The starting design was an antibody Fv set against a disulfide oxidoreductase from Bacillales.

Target: MSQSHPVIEVFGADIICASCVNAPSSKDTYEWLQAAISRKYPEQPFTIRYIDIEGVIDNERDQDYANRIQEDEFFYPLVLVNDEVVGEGYVQIKPVFTALESAGFVPTEE

Starting design: VH: EVQLQESGTELVKPGASVKISCKASGYTFTGYEDHWVKQRPEQGLEWIGYIDMENGDTKYNEKFKVKATLTADQSSSTAYMQLNSLTSEDSAVYFCKRTLKGYMALEYWGQGTTLTVSS VL: DIELTQSPSSLSASLGGKVTITCKASQDVDDDLGWYQHKPGKGPRLLIHYAILEQPGIPSRFRGSGSGRDYSFSISNLEGGDIATYYCLQYYGGYTFGGGTKLEIK

Here is the predicted structure of the unmutated complex.
């Protein structure tokens, strides 16, 4: 039986405030998550996507989240694992790992 | 880039107090904590405490609860540590560290403040 | 308070070799454990966080492992620039440094 692998989504935007420096960008959060998940769960496949909330969005679900961020319901970067929000703004790694393990990931010994 | 500047090196007498500052430049976002670490060459590193730069909440290592008082000025991005009733045991290098709350991968360190307590 | 017992307190190793440092917590710290390098005249440098995650720019020859109460840190292909004192730090409950390991390279 083949299982679909988890999908991680990072909704983000560029930083446009000149006085707002040295916070992680939404793209930095995406790259950090990809590296961290790969390090913690080697050889366990997952999909990670970056959605620019100010870019062209081609489906209603992603557009709905982008609109909600633009309406201040959420802070970007907004991170989902399998359709569940696991972090916004200051994304923490443990809720992400917990969600992946709930979806069947098993930490390897190393 | 975030840079932390600590106040200068201090030579002080036993029984006095000293206030060390740690000013950050290069950020305006909330959510940072300022941590303080004591370093003595033969005793290694000891964590003193932290202060939440946004709301002023503090946590202390019990060993330093009476010795140290942490404060912050959010508007200038400056954290302070006051050390009271100084003894020779307080002679050390004191580092400040600024870190994004809940995100250990992002931290910045000051250059260290050397405190010498001698009669 | 959570205590960390770091071993050994000092090491001597050859260029190109490998060393391993251990850190045992008095209780489970749920991988909230970091590894620092500290050289004289400089501030501490975080190498590894969350037990296994290398900081940006840290060479892969620095490795963290372990879980629960038992953590390890290794340096392979030792270089002269690795001469330092290394510390573990737990941040699960409060913040506690290990006693440190002085590394010499001969």
């Amino acid at each position: 039986m083949s299982q679909s692998h988890p999908v991680i989504e990072v909704f983000g935007a560029d930083i446009i405030c000149a006085s707002c420096v040295n916070a992680p960008s939404s793209k930095d959060t995406y790259e950090w998550l990809q590296a961290a998940i790969s390090r913690k769960y080697p050889e366990q496949p997952f999909t990670i996507r970056y959605i620019d909330i100010e870019g062209v969005i081609d489906n209603e679900r992603d557009q709905d989240y982008a609109n909600r961020i633009q309406e201040d319901e959420f802070f970007y970067p907004l991170v989902l694992v399998n359709d569940e929000v696991v972090g916004e703004g200051y994304v923490q790694i443990k809720p992400v790992f917990t969600a992946l393990e709930s979806a069947g990931f098993v930490p390897t010994e190393e | 880039e975030v840079q932390l500047q600590e106040s200068g090196t201090e030579l002080v007498k036993p029984g006095a107090s000293v206030k060390i500052s740690c000013k950050a430049s290069g950020y305006t976002f909330t959510g940072y904590e300022d941590h303080w670490v004591k370093q003595r060459p033969e005793q290694g590193l000891e964590w003193i405490g932290y202060i939440d730069m946004e709301n002023g909440d503090t946590k202390y290592n019990e060993k330093f609860k009476v010795k140290a008082t942490l404060t912050a000025d959010q508007s200038s991005s400056t954290a302070y540590m006051q050390l009271n009733s100084l003894t020779s045991e307080d002679s050390a290098v004191y580092f400040c560290k600024r870190t994004l709350k809940g995100y250990m991968a992002l931290e910045y360190w000051g250059q260290g403040t050397t405190l010498t307590v001698s009669s | 308070d959570i205590e960390l017992t770091q071993s050994p307190s000092s090491l001597s190793a050859s260029l190109g070799g490998k060393v391993t440092i251990t850190c045992k917590a008095s209780q489970d710290v749920d991988d909230d454990l970091g590894w620092y390098q500290h050289k004289p005249g400089k501030g501490p440098r975080l190498l590894i966080h969350y037990a296994i995650l290398e900081q940006p720019g840290i060479p892969s020859r620095f490795r963290g492992s372990g879980s629960g109460r038992d953590y390890s840190f290794s340096i392979s292909n030792l270089e002269g620039g690795d001469i330092a004192t290394y510390y573990c730090l737990q941040y699960y409950g409060g913040y506690t440094f290990g006693g440190g390991t002085k590394l010499e390279i001969k």

Numbering runs sequentially along each chain. The heavy chain met the target's loops and an adjoining helix: heavy T28 and F29 lay against target S19 and C20, heavy L100 against P24 and Y90, heavy L106 against P24, and heavy Y103 against W32. The light chain covered a basic helical face. Light D30 and D32 paired with target K94, light D31 with K40 and light E54 with R39, while light Y50, I52 and L53 supplied nonpolar contact. All structures and binding effects here were computed, not measured, and may be mistaken.

## Light Y50D/L53F

Scoring light Y50D/L53F suggested much poorer binding than the start. Light Y50 had rested against target K40, K94 and F97, and light L53 against A36 and R39. The variant could not be placed reliably. Aspartate may complement lysines, but cannot replace a ring's broad surface.

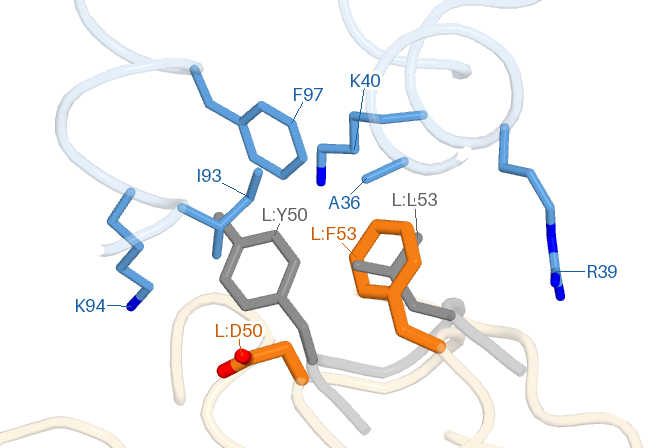
Light Y50D/L53F near target A36, R39, K40, K94 and F97, with old side chains gray, new ones orange and target residues blue. Here and below, any dashes link polar atoms that lie close in one sampled model; a bond that most other predictions lack is treated as absent in the text.

## Heavy T28N with light Y50K

Judged against the start, heavy T28N with light Y50K greatly diminished predicted binding. Again no dependable pose emerged. Heavy T28 had touched only target S19, so I suspected the loss of the light Y50 ring, here compounded by a positive charge beside target K40 and K94.

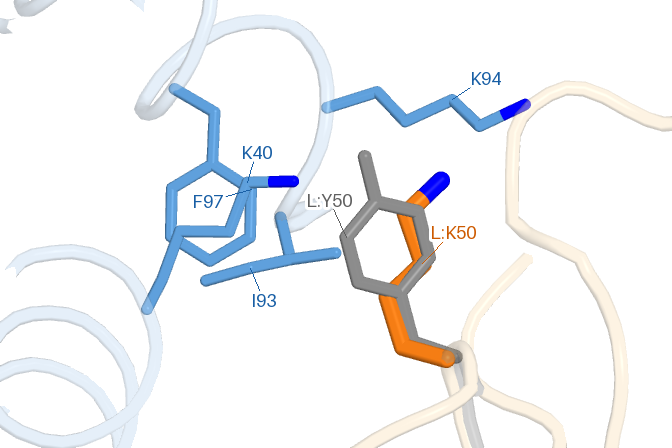
Light Y50K, laid onto the earlier pose, near target K40, I93, K94 and F97.

## Heavy K101Y/Y103F

Introducing heavy K101Y/Y103F improved predicted binding, and this became the current lead. Heavy Y101, like the lysine, only grazed the target. Heavy F103 kept target W32 and added T29, Q92 and I93, so shedding the hydroxyl may have let the ring settle into this largely nonpolar patch.

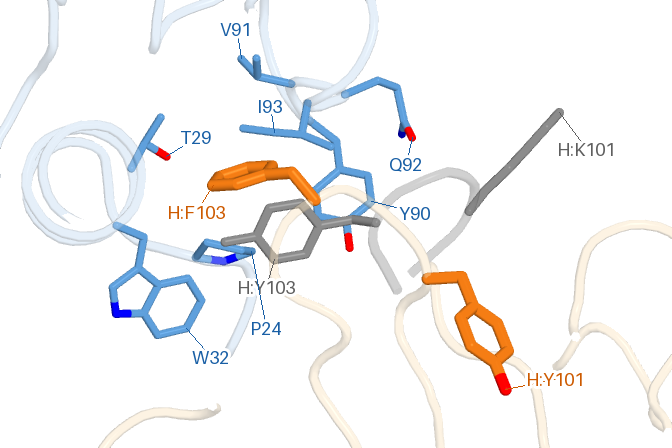
Heavy K101Y/Y103F with target T29, W32, Y90, Q92 and I93.

## Heavy Y101L/G102S

The heavy Y101L/G102S variant showed essentially unchanged predicted binding and was not kept. Heavy L101 gained a backbone hydrogen bond to target Q92, while heavy S102 remained as peripheral as the glycine. A ring at heavy 101 seemed dispensable.

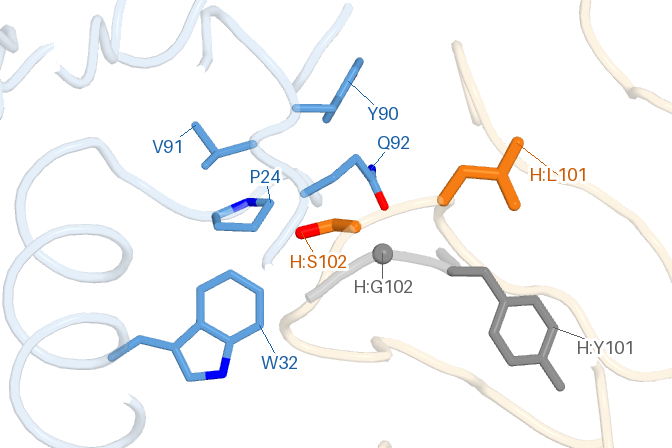
Heavy Y101L/G102S beside target P24, Y90, V91 and Q92.

## Heavy T28W with light D32S

The binder with heavy T28W and light D32S was expected to bind less avidly than the current lead. Heavy W28 left target S19 and merely brushed V21 and N22, and heavy G26 lost its backbone hydrogen bond to N22. Light S32 gave up the salt bridge to target K94 with nothing in return.

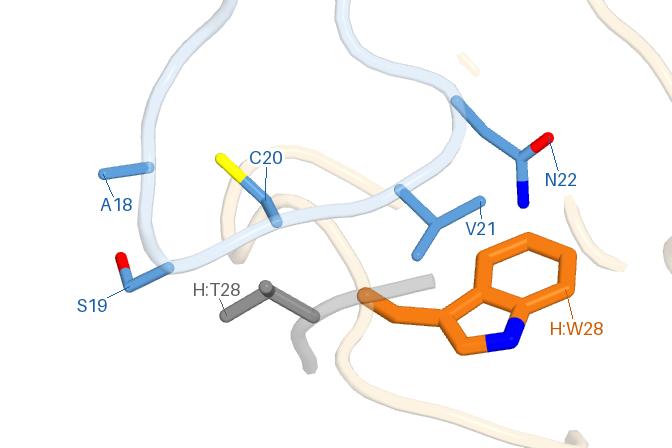
Heavy T28W near target S19, V21 and N22.

## Heavy L106F with light D31T

Scoring heavy L106F with light D31T suggested poorer binding. Heavy F106 spread from target P24 onto N22, A23 and W32, while light 31 barely reached K40 before or after. The contacts did not explain the decline, though a negative charge had been removed near a basic surface.

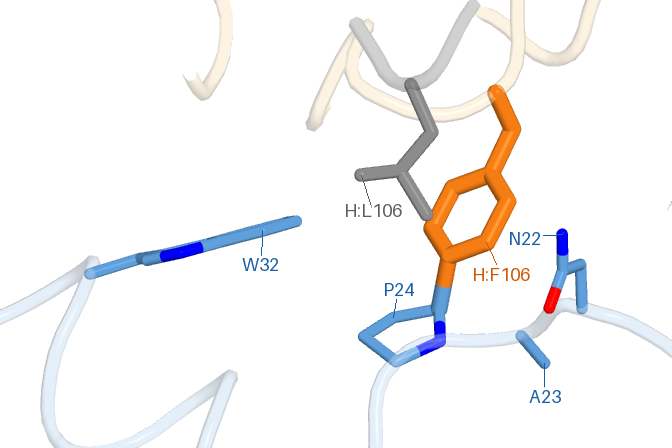
Heavy L106F against target N22, A23, P24 and W32.

## Light D30N/L53M

Judged against the current lead, light D30N/L53M sharply diminished predicted binding. Neutral light N30 lost both the salt bridge and the backbone hydrogen bond to target K94. Light M53 held A36 but released R39, as did light R63. The hold on both helices had apparently loosened.

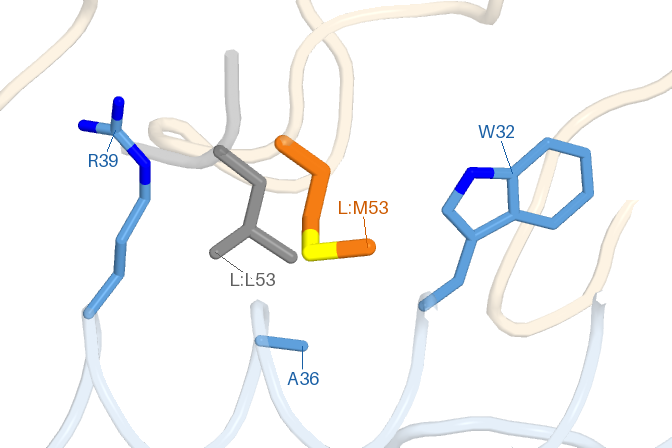
Light L53M near target W32, A36 and R39.

## Heavy G102E with light D30S

Introducing heavy G102E with light D30S brought a decline in predicted binding. Heavy E102 found no steady partner, and heavy L100 came off target Y90, although heavy Y101 now lay against it. Light S30 still hydrogen-bonded to target K94, but that may have been a poor substitute for a charge pair.

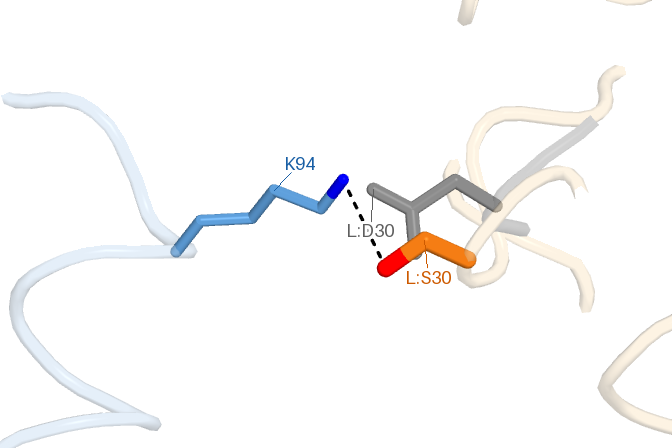
Light D30S beside target K94.

## Heavy L106I with light L53I

The variant with heavy L106I and light L53I showed reduced predicted binding. Heavy I106 retained target P24, while light I53 kept A36 and exchanged R39 for W32. Both remained hydrophobic, so shape probably mattered: isoleucine branches closer to the backbone than leucine.

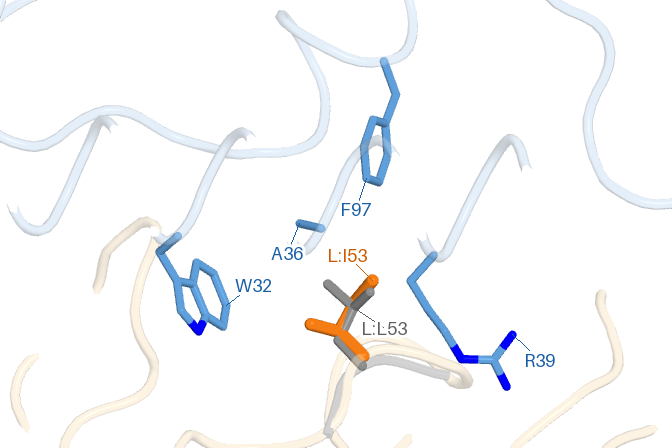
Light L53I among target W32, A36, R39 and F97.

## Heavy Y101D with light L53A

The binder with heavy Y101D and light L53A was expected to bind far less avidly than the current lead, and had no trustworthy pose. Alanine removed most of the side chain that had covered target A36 and R39. Heavy 101 had been marginal, but its new charge could also have contributed.

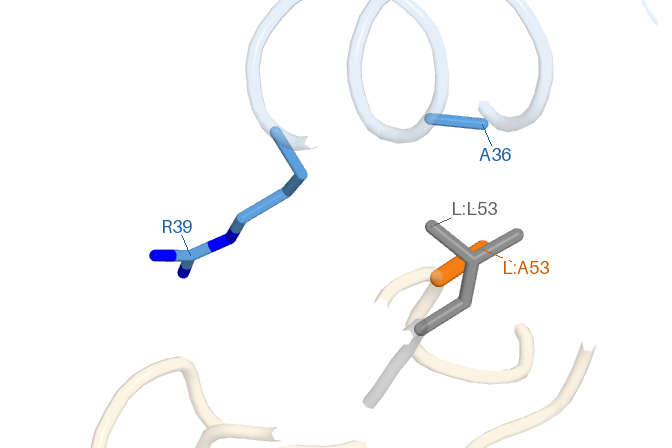
Light L53A near target A36 and R39.

## Heavy F103H with light I52L

Scoring heavy F103H with light I52L suggested better binding, making this the current lead. Heavy H103 stayed against target W32, traded Q92 and I93 for Y90 and V91, and hydrogen-bonded to T29 and the V91 backbone. A smaller ring with polar nitrogens seemed to suit this edge of the patch. Light L52 preserved the contacts with target R39 and K40. Light G66 and S67 gained hydrogen bonds to target E109, although light E54 lost its salt bridge.

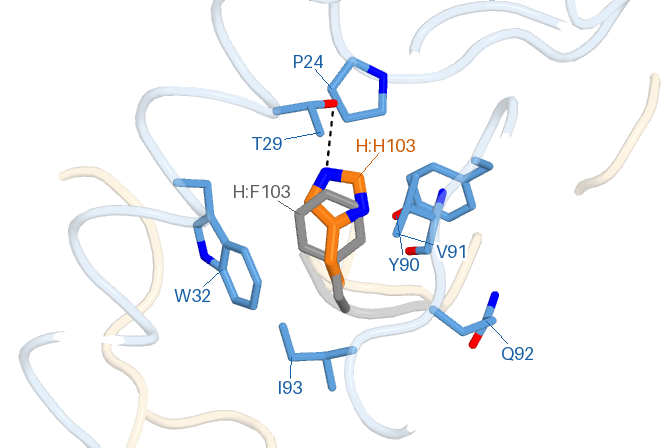
Heavy F103H among target T29, W32, Y90, V91 and I93.

## Heavy H103P/M104I

Judged against the current lead, heavy H103P/M104I improved predicted binding and took its place. Heavy P103 surrendered the histidine's hydrogen bonds but nestled among target W32, L33, Y90, V91 and I93. Its compact, nonpolar ring probably fitted this pocket and may have stiffened the loop. Heavy I104 lost target P24 but kept W32 and the backbone hydrogen bond to Y90.

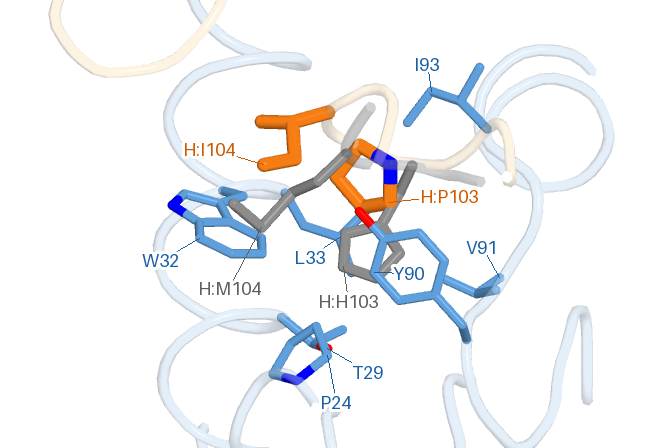
Heavy H103P/M104I with target P24, W32, L33, Y90, V91 and I93.

## Heavy L100Y/P103F

Introducing heavy L100Y/P103F caused a steep decline in predicted binding. Heavy Y100 still met target Y90, but heavy F103 left it and reached A36. Heavy L106 lost target P24, and light R63 and G66 lost hydrogen bonds to E110 and E109. Phenylalanine had served at heavy 103 earlier, so the trouble may have been the added bulk at heavy 100, or both rings together.

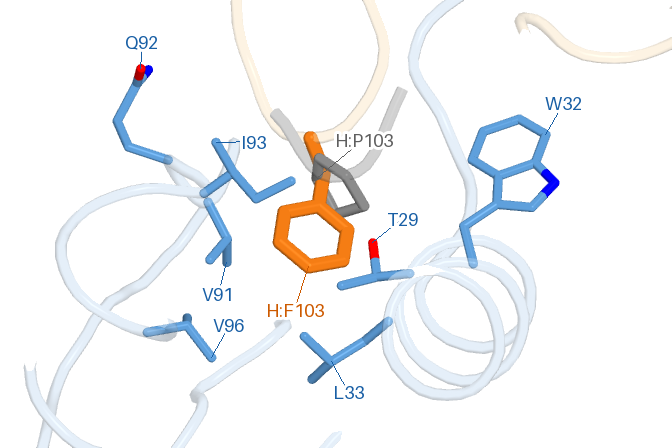
Heavy P103F among target W32, L33, V91 and I93.

## Heavy L100E/L106N

The heavy L100E/L106N variant showed greatly reduced predicted binding, and the pose shifted. Both leucines had covered target Y90, heavy L106 also touching P24. Heavy E100 only skimmed N22, heavy N106 made no lasting contact, and heavy P103 lost L33 and Y90. Polar side chains seemed ill suited to these ring surfaces.

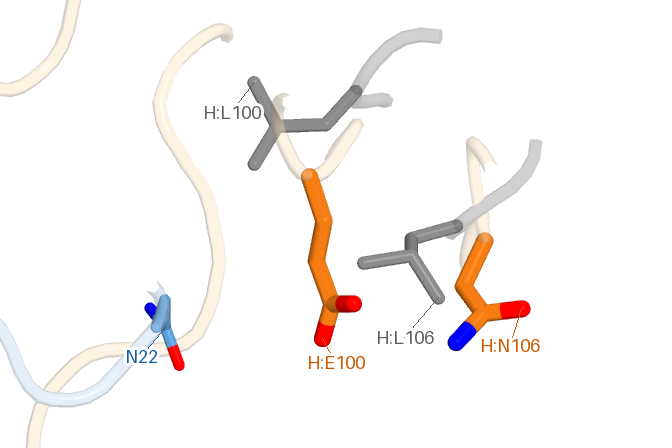
Heavy L100E/L106N near target N22, with the old binder laid onto the new pose.

## Heavy Y101F/P103E

The binder with heavy Y101F/P103E was expected to bind less avidly than the current lead. Heavy F101 stayed peripheral. Heavy E103 replaced all of proline's nonpolar contacts with hydrogen bonding to the target I93 backbone, which was the likelier cost.

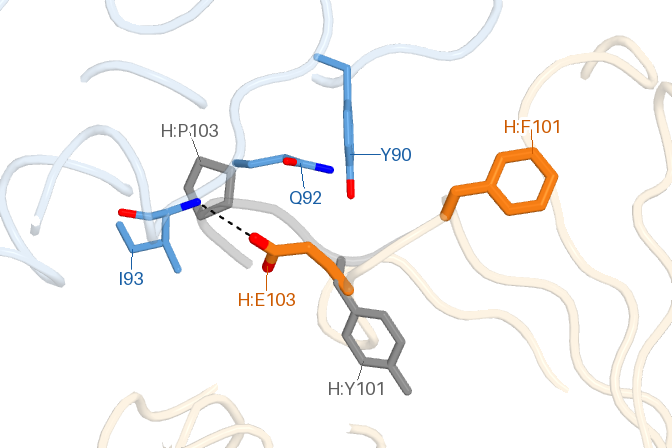
Heavy Y101F/P103E near target Y90, Q92 and I93, with the old binder laid onto the new pose.

## Heavy F29Y/L106F

Scoring heavy F29Y/L106F suggested poorer binding. Heavy F29 had no steady contact by now, and the tyrosine only grazed target Y90. Heavy F106 added W32 to P24 and Y90, but heavy P103 lost Y90 and V91, as though the larger ring had crowded it.

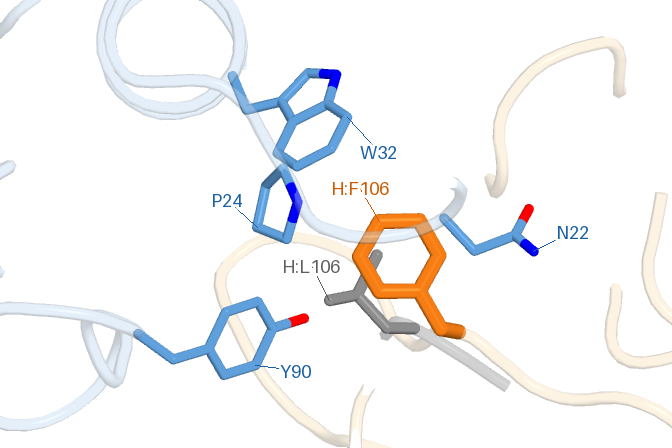
Heavy L106F against target N22, P24, W32 and Y90.

## Heavy L100Y/A105G

Judged against the current lead, heavy L100Y/A105G greatly diminished predicted binding. Heavy Y100 kept target Y90, which heavy G105 newly brushed, but heavy P103 lost L33, Y90 and I93. A second large drop with tyrosine at heavy 100 pointed to its bulk, though glycine could also have loosened the loop.

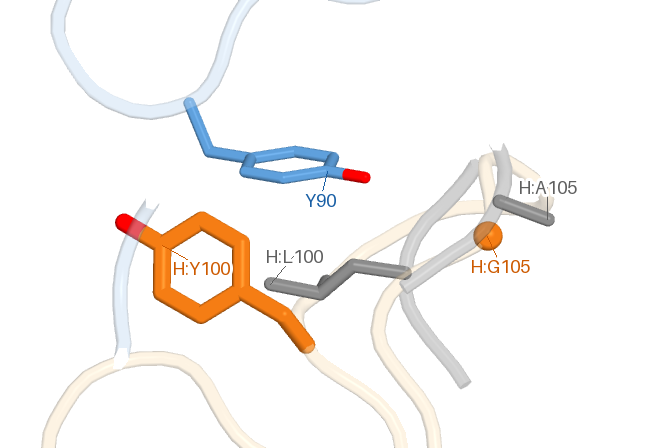
Heavy L100Y/A105G beside target Y90.

## Heavy I104M with light L53I

Introducing heavy I104M with light L53I lowered predicted binding. Heavy M104 made the same contacts as isoleucine, yet neighbouring P103 lost target Y90 and I93. Light I53 kept A36 and R39 but no longer reached F97. Either loss could have been responsible.

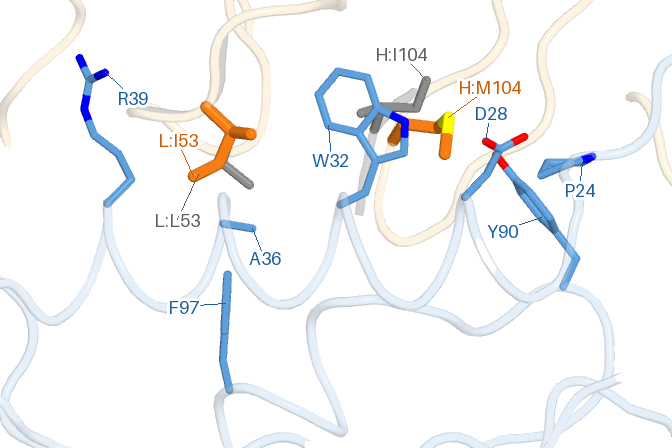
Heavy I104M and light L53I with target W32, A36, R39, Y90 and F97.

## The final design

The best design carried heavy K101Y/Y103P/M104I and light I52L. It was predicted to bind far better than the start, with a confidently modelled interface.

Final design: VH: EVQLQESGTELVKPGASVKISCKASGYTFTGYEDHWVKQRPEQGLEWIGYIDMENGDTKYNEKFKVKATLTADQSSSTAYMQLNSLTSEDSAVYFCKRTLYGPIALEYWGQGTTLTVSS VL: DIELTQSPSSLSASLGGKVTITCKASQDVDDDLGWYQHKPGKGPRLLIHYALLEQPGIPSRFRGSGSGRDYSFSISNLEGGDIATYYCLQYYGGYTFGGGTKLEIK

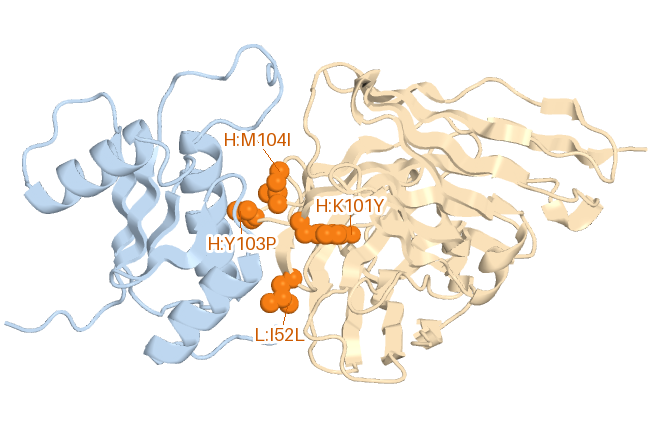
The final complex, with the target pale blue, the binder pale orange and side chains that differ from the start as orange spheres.

Since changes always came in pairs, the preferences at single positions are inferences. In the heavy chain, the predictions favored a compact nonpolar residue at 103, with proline filling the pocket of target W32, L33, Y90, V91 and I93. Beside it they favored isoleucine at heavy 104 against W32, and leucines at heavy 100 and 106 over Y90 and P24. Heavy 101 was peripheral and accepted leucine as well as tyrosine.

In the light chain, they favored acidic residues facing the target's basic helices: light D30 and D32 at K94, D31 at K40 and E54 at R39. Between these charges they favored the light Y50 ring across target K40, I93, K94 and F97, light L52 along R39 and K40, and light L53 over A36, R39 and F97. Light framework residues 63 to 67 added contacts with target R39, E109 and E110.

The predictions argued against aromatic bulk or polar side chains at heavy 100 and 106, charge at heavy 103 or light 50, neutralizing the light-chain aspartates, and reshaping light L53.